# Side-chain swaps in a minibinder against a bacterial polyketide cyclase

Target, a bacterial polyketide cyclase: MAILGDNEIISSREFDFPRESMFRAWTTPELLARWWGPNGFTNTIHECDVRPGGLWTFTMHGPDGTDYPNRVAFVEIVPDERIALDHLPPHEFRVTATFEDLGGRTRLTFRQQFKLAAEFEQMKAICAEANEQNLDRLGELLAE

Starting binder: SSKKAAKKFVRWIDKLAKKTIRKQFKEEGVDPKDYPKEMKKRRLEIYKLAEGYFGGVKLLKALQ

Here is the predicted structure of the unmutated complex.
């Protein structure tokens, strides 16, 4: 379920998996490639250096066959607790994932913060639903 | 990719773009006489922005 704030979209979910499993899905490039993106998208990783300041570059493959290059920088990595990453220009936003322990289960908070208010205002409905799809795919991956 | 999946994606984007624009019309008090022109203009603006996020704009233009 998504909540809209000041230039940000916050999605929250409870998963029946421990924080370690959640964190591994966000920090293992092969896993990340399997769930990152809205429905109908796949991706090919070119570079994924999972450390503060490391680059994650990949090509998103859309359902219409359109390829879209992506450049992301990891900003913060706190084992089992938090990951922050920045989408680099031309469409800048920060994603912060926070993993709260619920006694062997996890509450994930997925925060997308936009640099430009105009982009937020135009894209907020689309991105809120895309983020929910992304988290559905994460849950499907973890349930394998 | 398939034509069916691509159409579904385009319809999904367009549905949400129109929802966003209708809310803008209400908030800004846009004159109803301007709705068709403003809807067309603003849909294209959102499609272009979505291209940068999702890479589907070429198909979106082909379906307009």
């Amino acid at each position: 379920m998504a909540i809209l704030g000041d230039n940000e979209i916050i999605s929250s979910r409870e998963f029946d998996f421990p924080r370690e499993s959640m964190f591994r899905a966000w920090t293992t490039p092969e896993l990340l490639a399997r769930w990152w993106g809205p429905n109908g998208f796949t991706n090919t990783i070119h570079e994924c250096d999972v450390r503060p300041g490391g680059l994650w570059t990949f090509t998103m493959h859309g359902p219409d066959g359109t390829d879209y290059p992506n450049r992301v920088a990891f900003v913060e990595i706190v084992p089992d607790e938090r990951i922050a990453l920045d989408h680099l220009p031309p469409h800048e936003f920060r994603v912060t994932a926070t993993f709260e322990d619920l006694g062997g289960r996890t509450r994930l908070t997925f925060r997308q913060q936009f640099k430009l208010a105009a982009e937020f205002e135009q894209m907020k409905a689309i991105c809120a639903e895309a983020n929910e799809q992304n988290l559905d795919r994460l849950g499907e991956l973890l349930a394998e | 990719s398939s034509k069916k999946a691509a159409k579904k994606f385009v319809r999904w984007i367009d549905k949400l773009a129109k929802k966003t624009i209708r809310k803008q019309f209400k908030e800004e008090g846009v004159d109803p006489k301007d709705y068709p022109k403003e809807m067309k203009k603003r849909r294209l603006e959102i499609y272009k922005l979505a291209e940068g996020y999702f890479g589907g704009v070429k198909l979106l233009k082909a379906l307009q």

All structures and binding outcomes here are computed predictions, and none comes from an experiment.

## 1. K58R

With K58R, the modelled interaction is essentially unchanged. In the binder's C-terminal loop, K58 has no consistent partner, whereas the arginine rests against T66 on a target strand. At the other end of the binder, S1 loses its hold on target P63 and G65, which may offset the new contact. The starting design remains the running best.

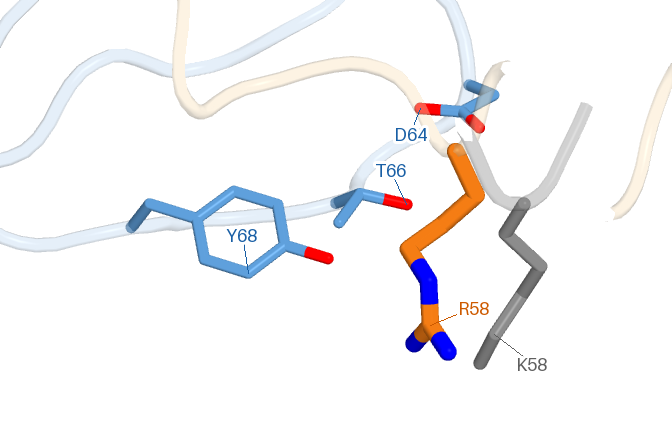
Binder swap K58R near target D64, T66 and Y68, with the old side chain in gray, the new one in orange and target residues in blue. Only one of the repeated predictions is pictured each time, with dashes for its possible hydrogen bonds; a bond that most other predictions lack is treated as absent in the text.

## 2. F9I/E51R/F54N

F9I/E51R/F54N makes the modelled interaction much weaker. The variant has no reliable placement on the target, so only the old contacts can be read. F9, in binder helix 1, lies against target F41 and P63. In helix 2, E51 grazes target Y68, and F54 covers target P38, F41, I126 and A130. A small, polar asparagine seems a poor substitute on that nonpolar patch, but the loss of the F9 ring or the charge reversal at 51 could also be responsible. The swaps are dropped.

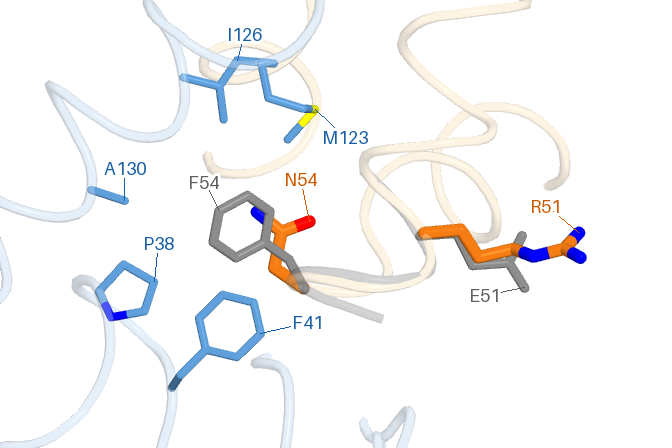
Binder swaps F54N and E51R, shown with target P38, F41, M123, I126 and A130.

## 3. L16K

The modelled interaction gets weaker with L16K. Both leucine and lysine reach from binder helix 1 to I126 and E129 on a target helix, and in the variant binder F9 slips off target P63. Leucine's branched, nonpolar side chain probably covers I126 better than a flexible, charged one does. L16 stays.

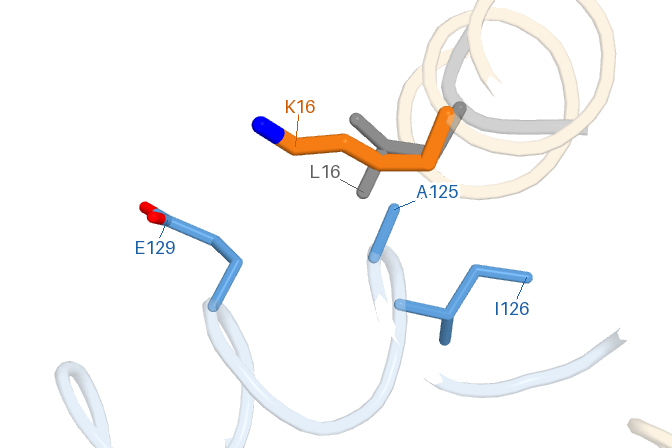
Binder swap L16K beside target A125, I126 and E129.

## 4. S2T/Q24Y/F54Y

S2T/Q24Y/F54Y greatly weakens the modelled interaction, and the binder's position becomes uncertain. In the running best, the backbone of binder S2 hydrogen-bonds to that of target P63, binder Q24 hydrogen-bonds to target Q122, and F54 occupies its nonpolar patch. Tyrosine at 24 removes the bonding amide, while tyrosine at 54 brings a hydroxyl to a surface with few polar partners. Either could be costly, and neither can be separated from S2T. None of the swaps is kept.

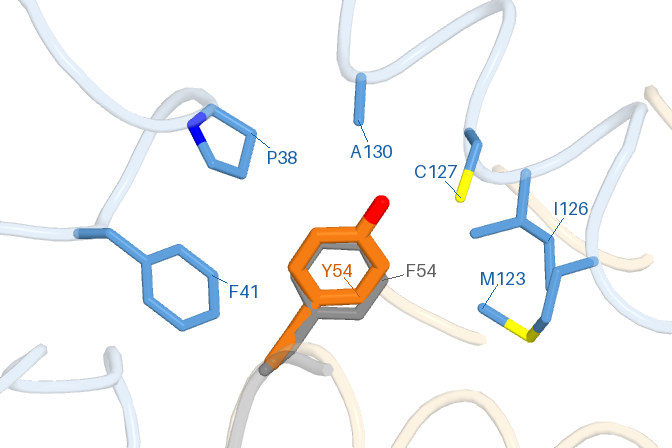
Binder swap F54Y among target P38, F41, M123, I126, C127 and A130.

## 5. I13F/L16K

Under I13F/L16K, the modelled interaction gets far weaker. Binder I13 and L16 both start on target I126. The phenylalanine keeps that contact, but the lysine gives it up while forming a salt bridge with target E129. Elsewhere, binder F54 gains target M123, and S1 lets go of target P63 and G65. Since L16K alone costs less, the bulkier ring at 13 probably adds to the loss, perhaps by crowding its neighbour away from I126. The starting design is still the running best.

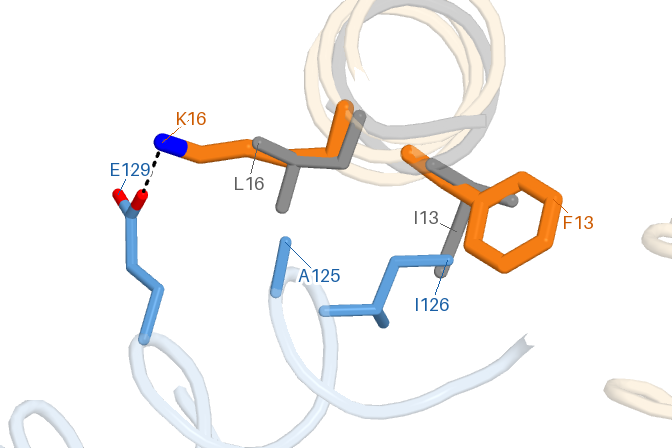
Binder swaps L16K and I13F, with target A125, I126 and E129.

## 6. A5T/V57I

A5T/V57I makes the modelled interaction stronger. In binder helix 1, A5 only brushes target P63, while threonine sits firmly against it. In the binder's C-terminal loop, V57 has no lasting contact, but the longer isoleucine reaches target F41, P63 and D64. Binder F9 shifts from target P63 to P38, and S1 loses its hydrogen bonds to the target backbone. Both swaps add a little bulk around P63, which plausibly fills spare room, although their shares of the gain are unknown. This variant becomes the running best.

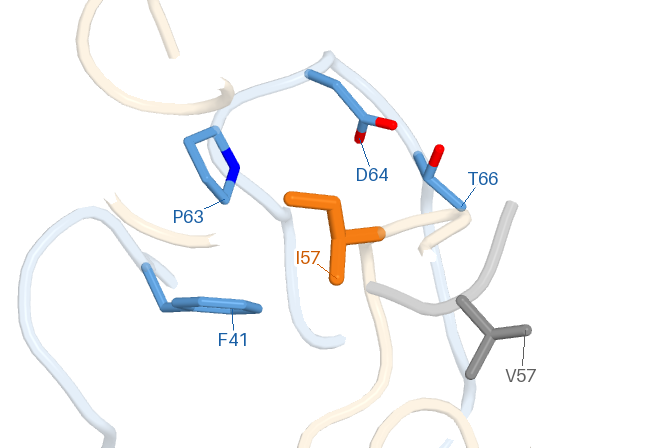
Binder swap V57I near target F41, P63, D64 and T66, with the old binder superimposed on the new pose.

## 7. E51D

With E51D, the modelled interaction weakens sharply. The glutamate in binder helix 2 only skims target Y68, and the shorter aspartate has no regular partner. Binder L16 gains target A125, and binder K23 comes close to the like-charged target K124. These small changes do not account for so large a loss. Aspartate is less favorable in helices than glutamate, so the cause may lie within the binder. E51 is retained.

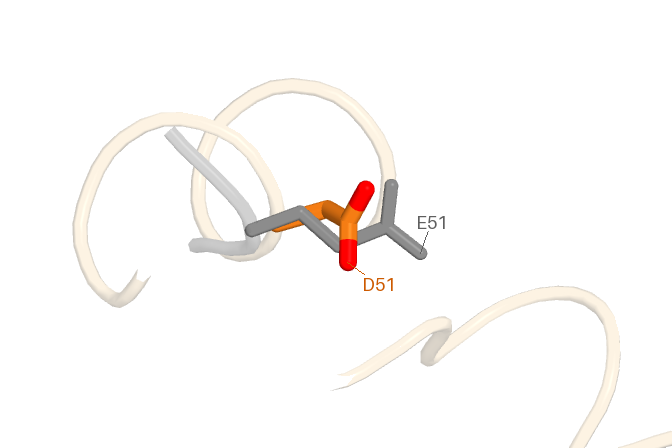
Binder swap E51D, with no target residue near enough to draw.

## 8. L16H/G52T

L16H/G52T leaves the modelled interaction much weaker, with no dependable binding pose. Before the swaps, binder L16 lies on target I126 and E129, and G52 in helix 2 just meets target Y68 and H91. Histidine puts a polar ring in place of the leucine, and threonine adds a branched side chain where there may be little room for one. Either or both could disturb the fit, and both are discarded.

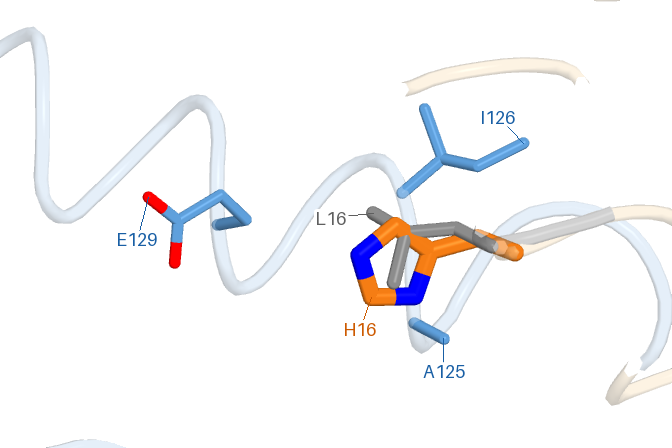
Binder swap L16H next to target A125, I126 and E129.

## 9. T5A/L16K

The modelled interaction gets considerably weaker with T5A/L16K. Returning binder position 5 to alanine reduces its contact with target P63 to a light touch. K16 stays against target I126 and E129 and forms a salt bridge with the latter. Every variant so far with lysine at 16 is predicted to bind less well, with or without that bridge, which suggests that charge pairing does not make up for the leucine. The running best keeps T5 and L16.

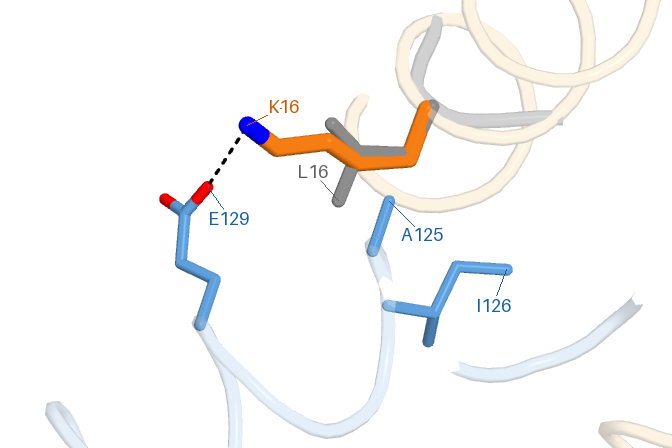
Binder swap L16K, drawn with target A125, I126 and E129.

## 10. Y53F/I57H

Y53F/I57H weakens the modelled interaction. From binder helix 2, Y53 nestles among target H91, F93, F114, E119, M123 and C127, with its hydroxyl hydrogen-bonded to E119. Phenylalanine keeps the same neighbours but cannot make that bond. H57 leaves the isoleucine's site on target F41, P63 and D64 and only grazes T66 and Y68, while binder F9 moves from target P38 back to P63. Each swap removes a plausibly useful contact, so the loss cannot be assigned to one. Neither is carried forward.

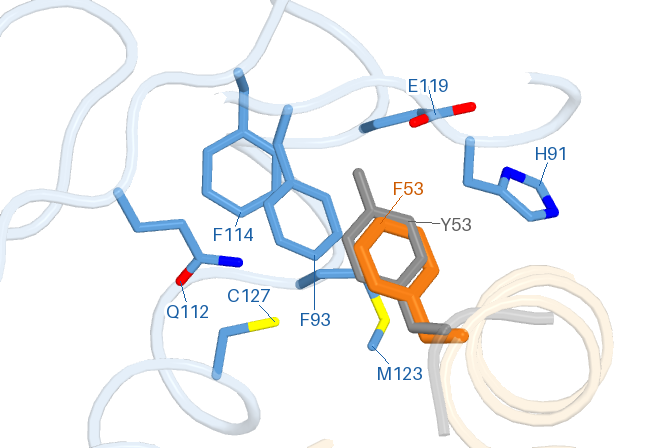
Binder swap Y53F surrounded by target H91, F93, Q112, F114, E119, M123 and C127.

## 11. F9W/K58A

With F9W/K58A, the modelled interaction becomes far weaker. Binder F9 touches target P38 and F41, whereas tryptophan touches F41 and P63. A58 keeps the backbone hydrogen bond that K58 makes to target D64 in the running best, but rests on D64 in place of T66. Farther away, the hydrogen bonds from binder W12 to target E129 and from binder Q24 to target Q122 disappear. The larger ring may shift helix 1, though K58A could also contribute. Both swaps are dropped.

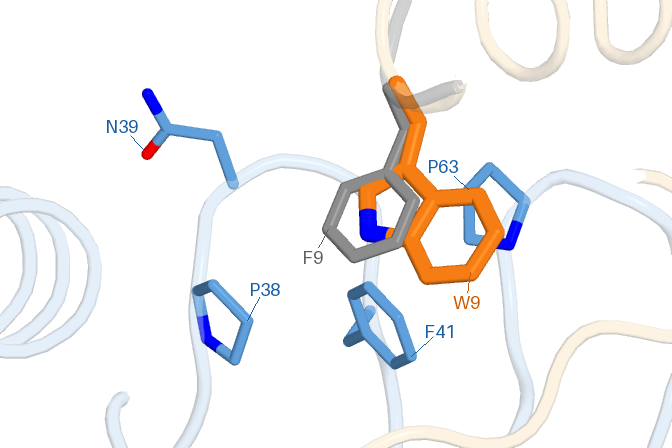
Binder swap F9W beside target P38, N39, F41 and P63.

## 12. F9M

F9M strengthens the modelled interaction. The methionine keeps the phenylalanine's contact with target F41 and gives up P38. Along the same binder helix, L16 gains target A125, while W12 loses its hydrogen bond to target E129. The contacts alone do not make the gain obvious, but a slimmer, flexible nonpolar side chain may let helix 1 settle more comfortably. M9 joins T5 and I57 in the running best.

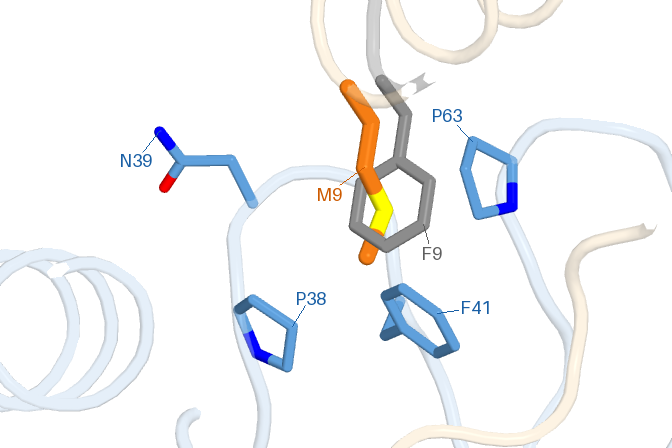
Binder swap F9M beside target P38, N39, F41 and P63.

## 13. L16A/L49Y/Y53Q

L16A/L49Y/Y53Q makes the modelled interaction much weaker. Alanine at binder position 16 still meets target A125 and I126 but no longer reaches E129. In helix 2, Y49 keeps the leucine's partners, target E119, Q122 and M123. Q53 only brushes target H91, F93, M123 and C127, losing F114 and the hydrogen bond to E119. Binder M9 gains target P63, and K58 rearranges against target D64. The missing ring at 53 is a likely cause, but it is not tested separately. The running best is unchanged.

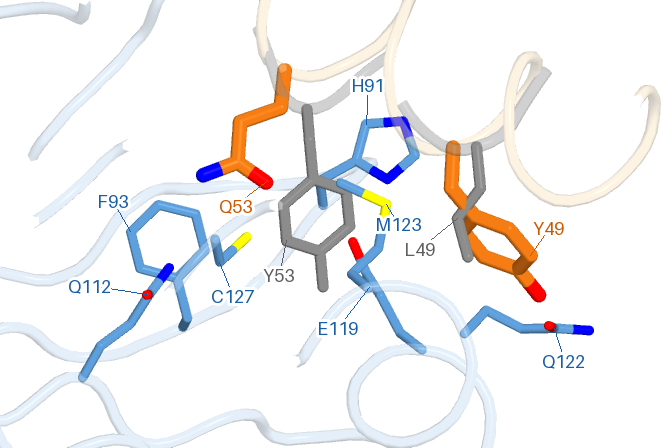
Binder swaps Y53Q and L49Y, with target H91, F93, Q112, E119, Q122, M123 and C127.

## 14. R11K

After R11K, the modelled interaction stays about level. Neither side chain at this position in binder helix 1 has a lasting contact with the target, and the positive charge is preserved, so little change is to be expected. The running best keeps R11.

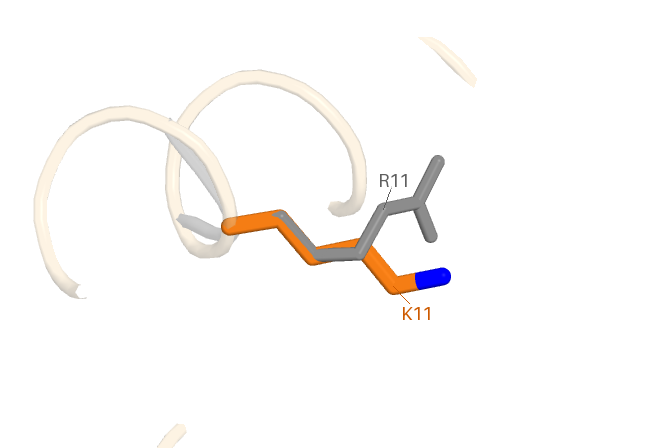
Binder swap R11K, with no target residue within drawing range.

## 15. K26E

K26E leaves the modelled interaction much as it is. The swap reverses a charge in binder helix 1, but neither lysine nor glutamate engages the target, which probably explains the tolerance. It is not adopted.

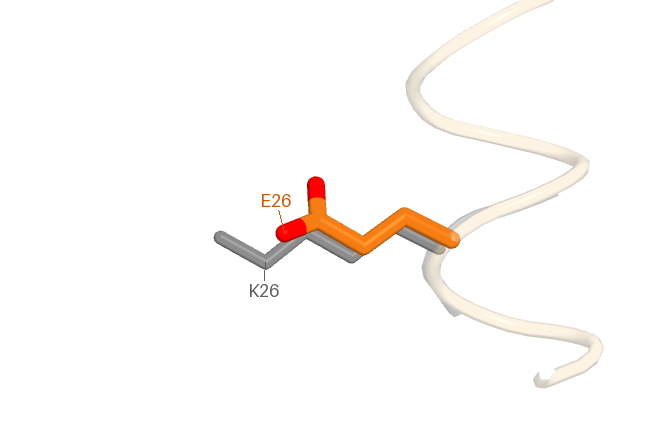
Binder swap K26E, which has no target residue close enough to show.

## 16. E45A

The modelled interaction holds steady with E45A. Glutamate and alanine in binder helix 2 both make only glancing contact with target Q122, so the carboxylate appears to contribute little at this edge of the interface. E45 stays in the running best.

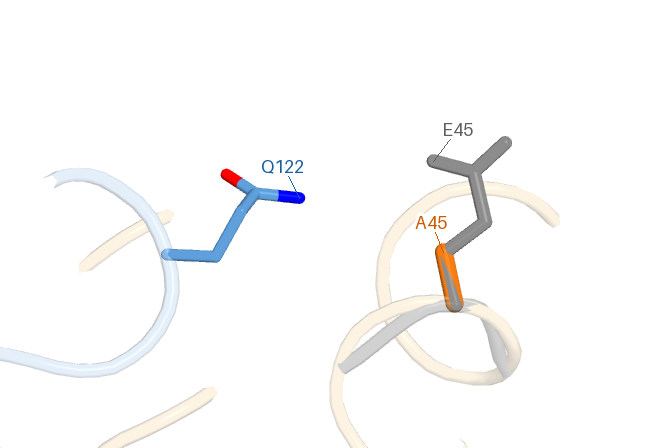
Binder swap E45A near target Q122.

## 17. R11K/L44K/K58R

With R11K/L44K/K58R, the modelled interaction gets stronger. Binder positions 11 and 44 have no persistent target contact before or after. R58 keeps the backbone hydrogen bond to target D64 and adds a contact with T66, which K58 lacks in the current running best. That contact may help, as may a more water-compatible residue at 44 in helix 2. However, R11K and K58R each make little difference alone, the latter in the starting design, and L44K is not tested alone, so the gain belongs to the combination. This variant becomes the running best.

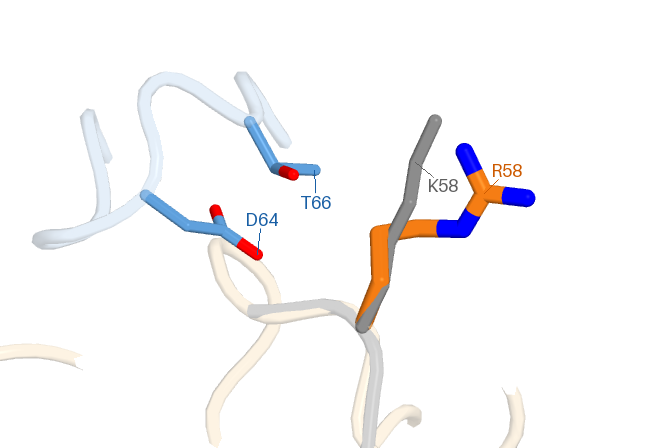
Binder swap K58R alongside target D64 and T66.

## The overall best design

Variant 17 is the best overall, differing from the start by A5T/F9M/R11K/L44K/V57I/K58R. Its modelled interaction is much stronger than that of the starting design, and its interface is predicted with confidence.

Final binder: SSKKTAKKMVKWIDKLAKKTIRKQFKEEGVDPKDYPKEMKKRRKEIYKLAEGYFGGIRLLKALQ

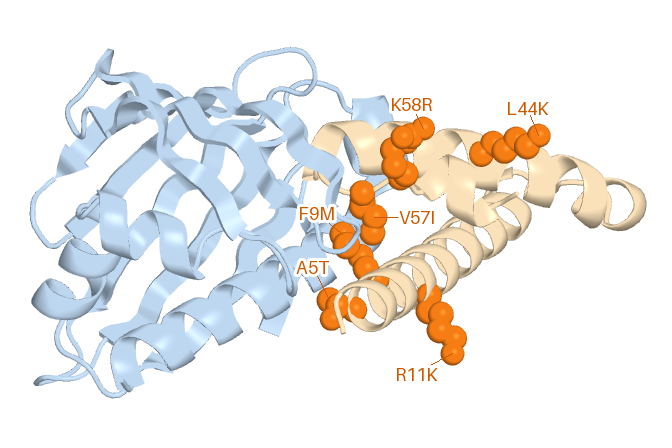
The whole final complex, with the target in pale blue, the binder in pale orange and side chains that differ from the start as orange spheres.

## What this target wants from a binder

The predictions favor largely nonpolar coverage of the target helix running from E119 to Q133. Binder W12, I13, L16 and F54 gather around target I126, while I46, L49 and A50 cover Q122 and M123, and Q24 hydrogen-bonds to Q122. Leucine is preferred to lysine at 16, despite the nearby target E129. Position 53 appears to need tyrosine, whose ring fits among target H91, F93, F114, M123 and C127 and whose hydroxyl bonds to E119. Phenylalanine seems to suit 54, although swaps at 53 and 54 are only tested in combination.

At the target loops bearing F41, P63 and D64, the predictions favor moderate bulk. Methionine does better than phenylalanine at binder position 9, and T5 and A6 lie against target P63. I57 enters with T5, but has no steady contact in the final complex. There the binder's loop is held by backbone hydrogen bonds from G56 to target G62 and from R58 to target D64, with the arginine resting on T66. Positions 11, 26 and 45 tolerate the swaps tried.

The clearest swaps to avoid are L16K and E51D, each of which weakens predicted binding by itself. Larger rings at 9 or 13, more polar residues at 54, threonine at 52 and loss of the ring or hydroxyl at 53 also merit caution, as they appear only in combinations with a weaker modelled interaction.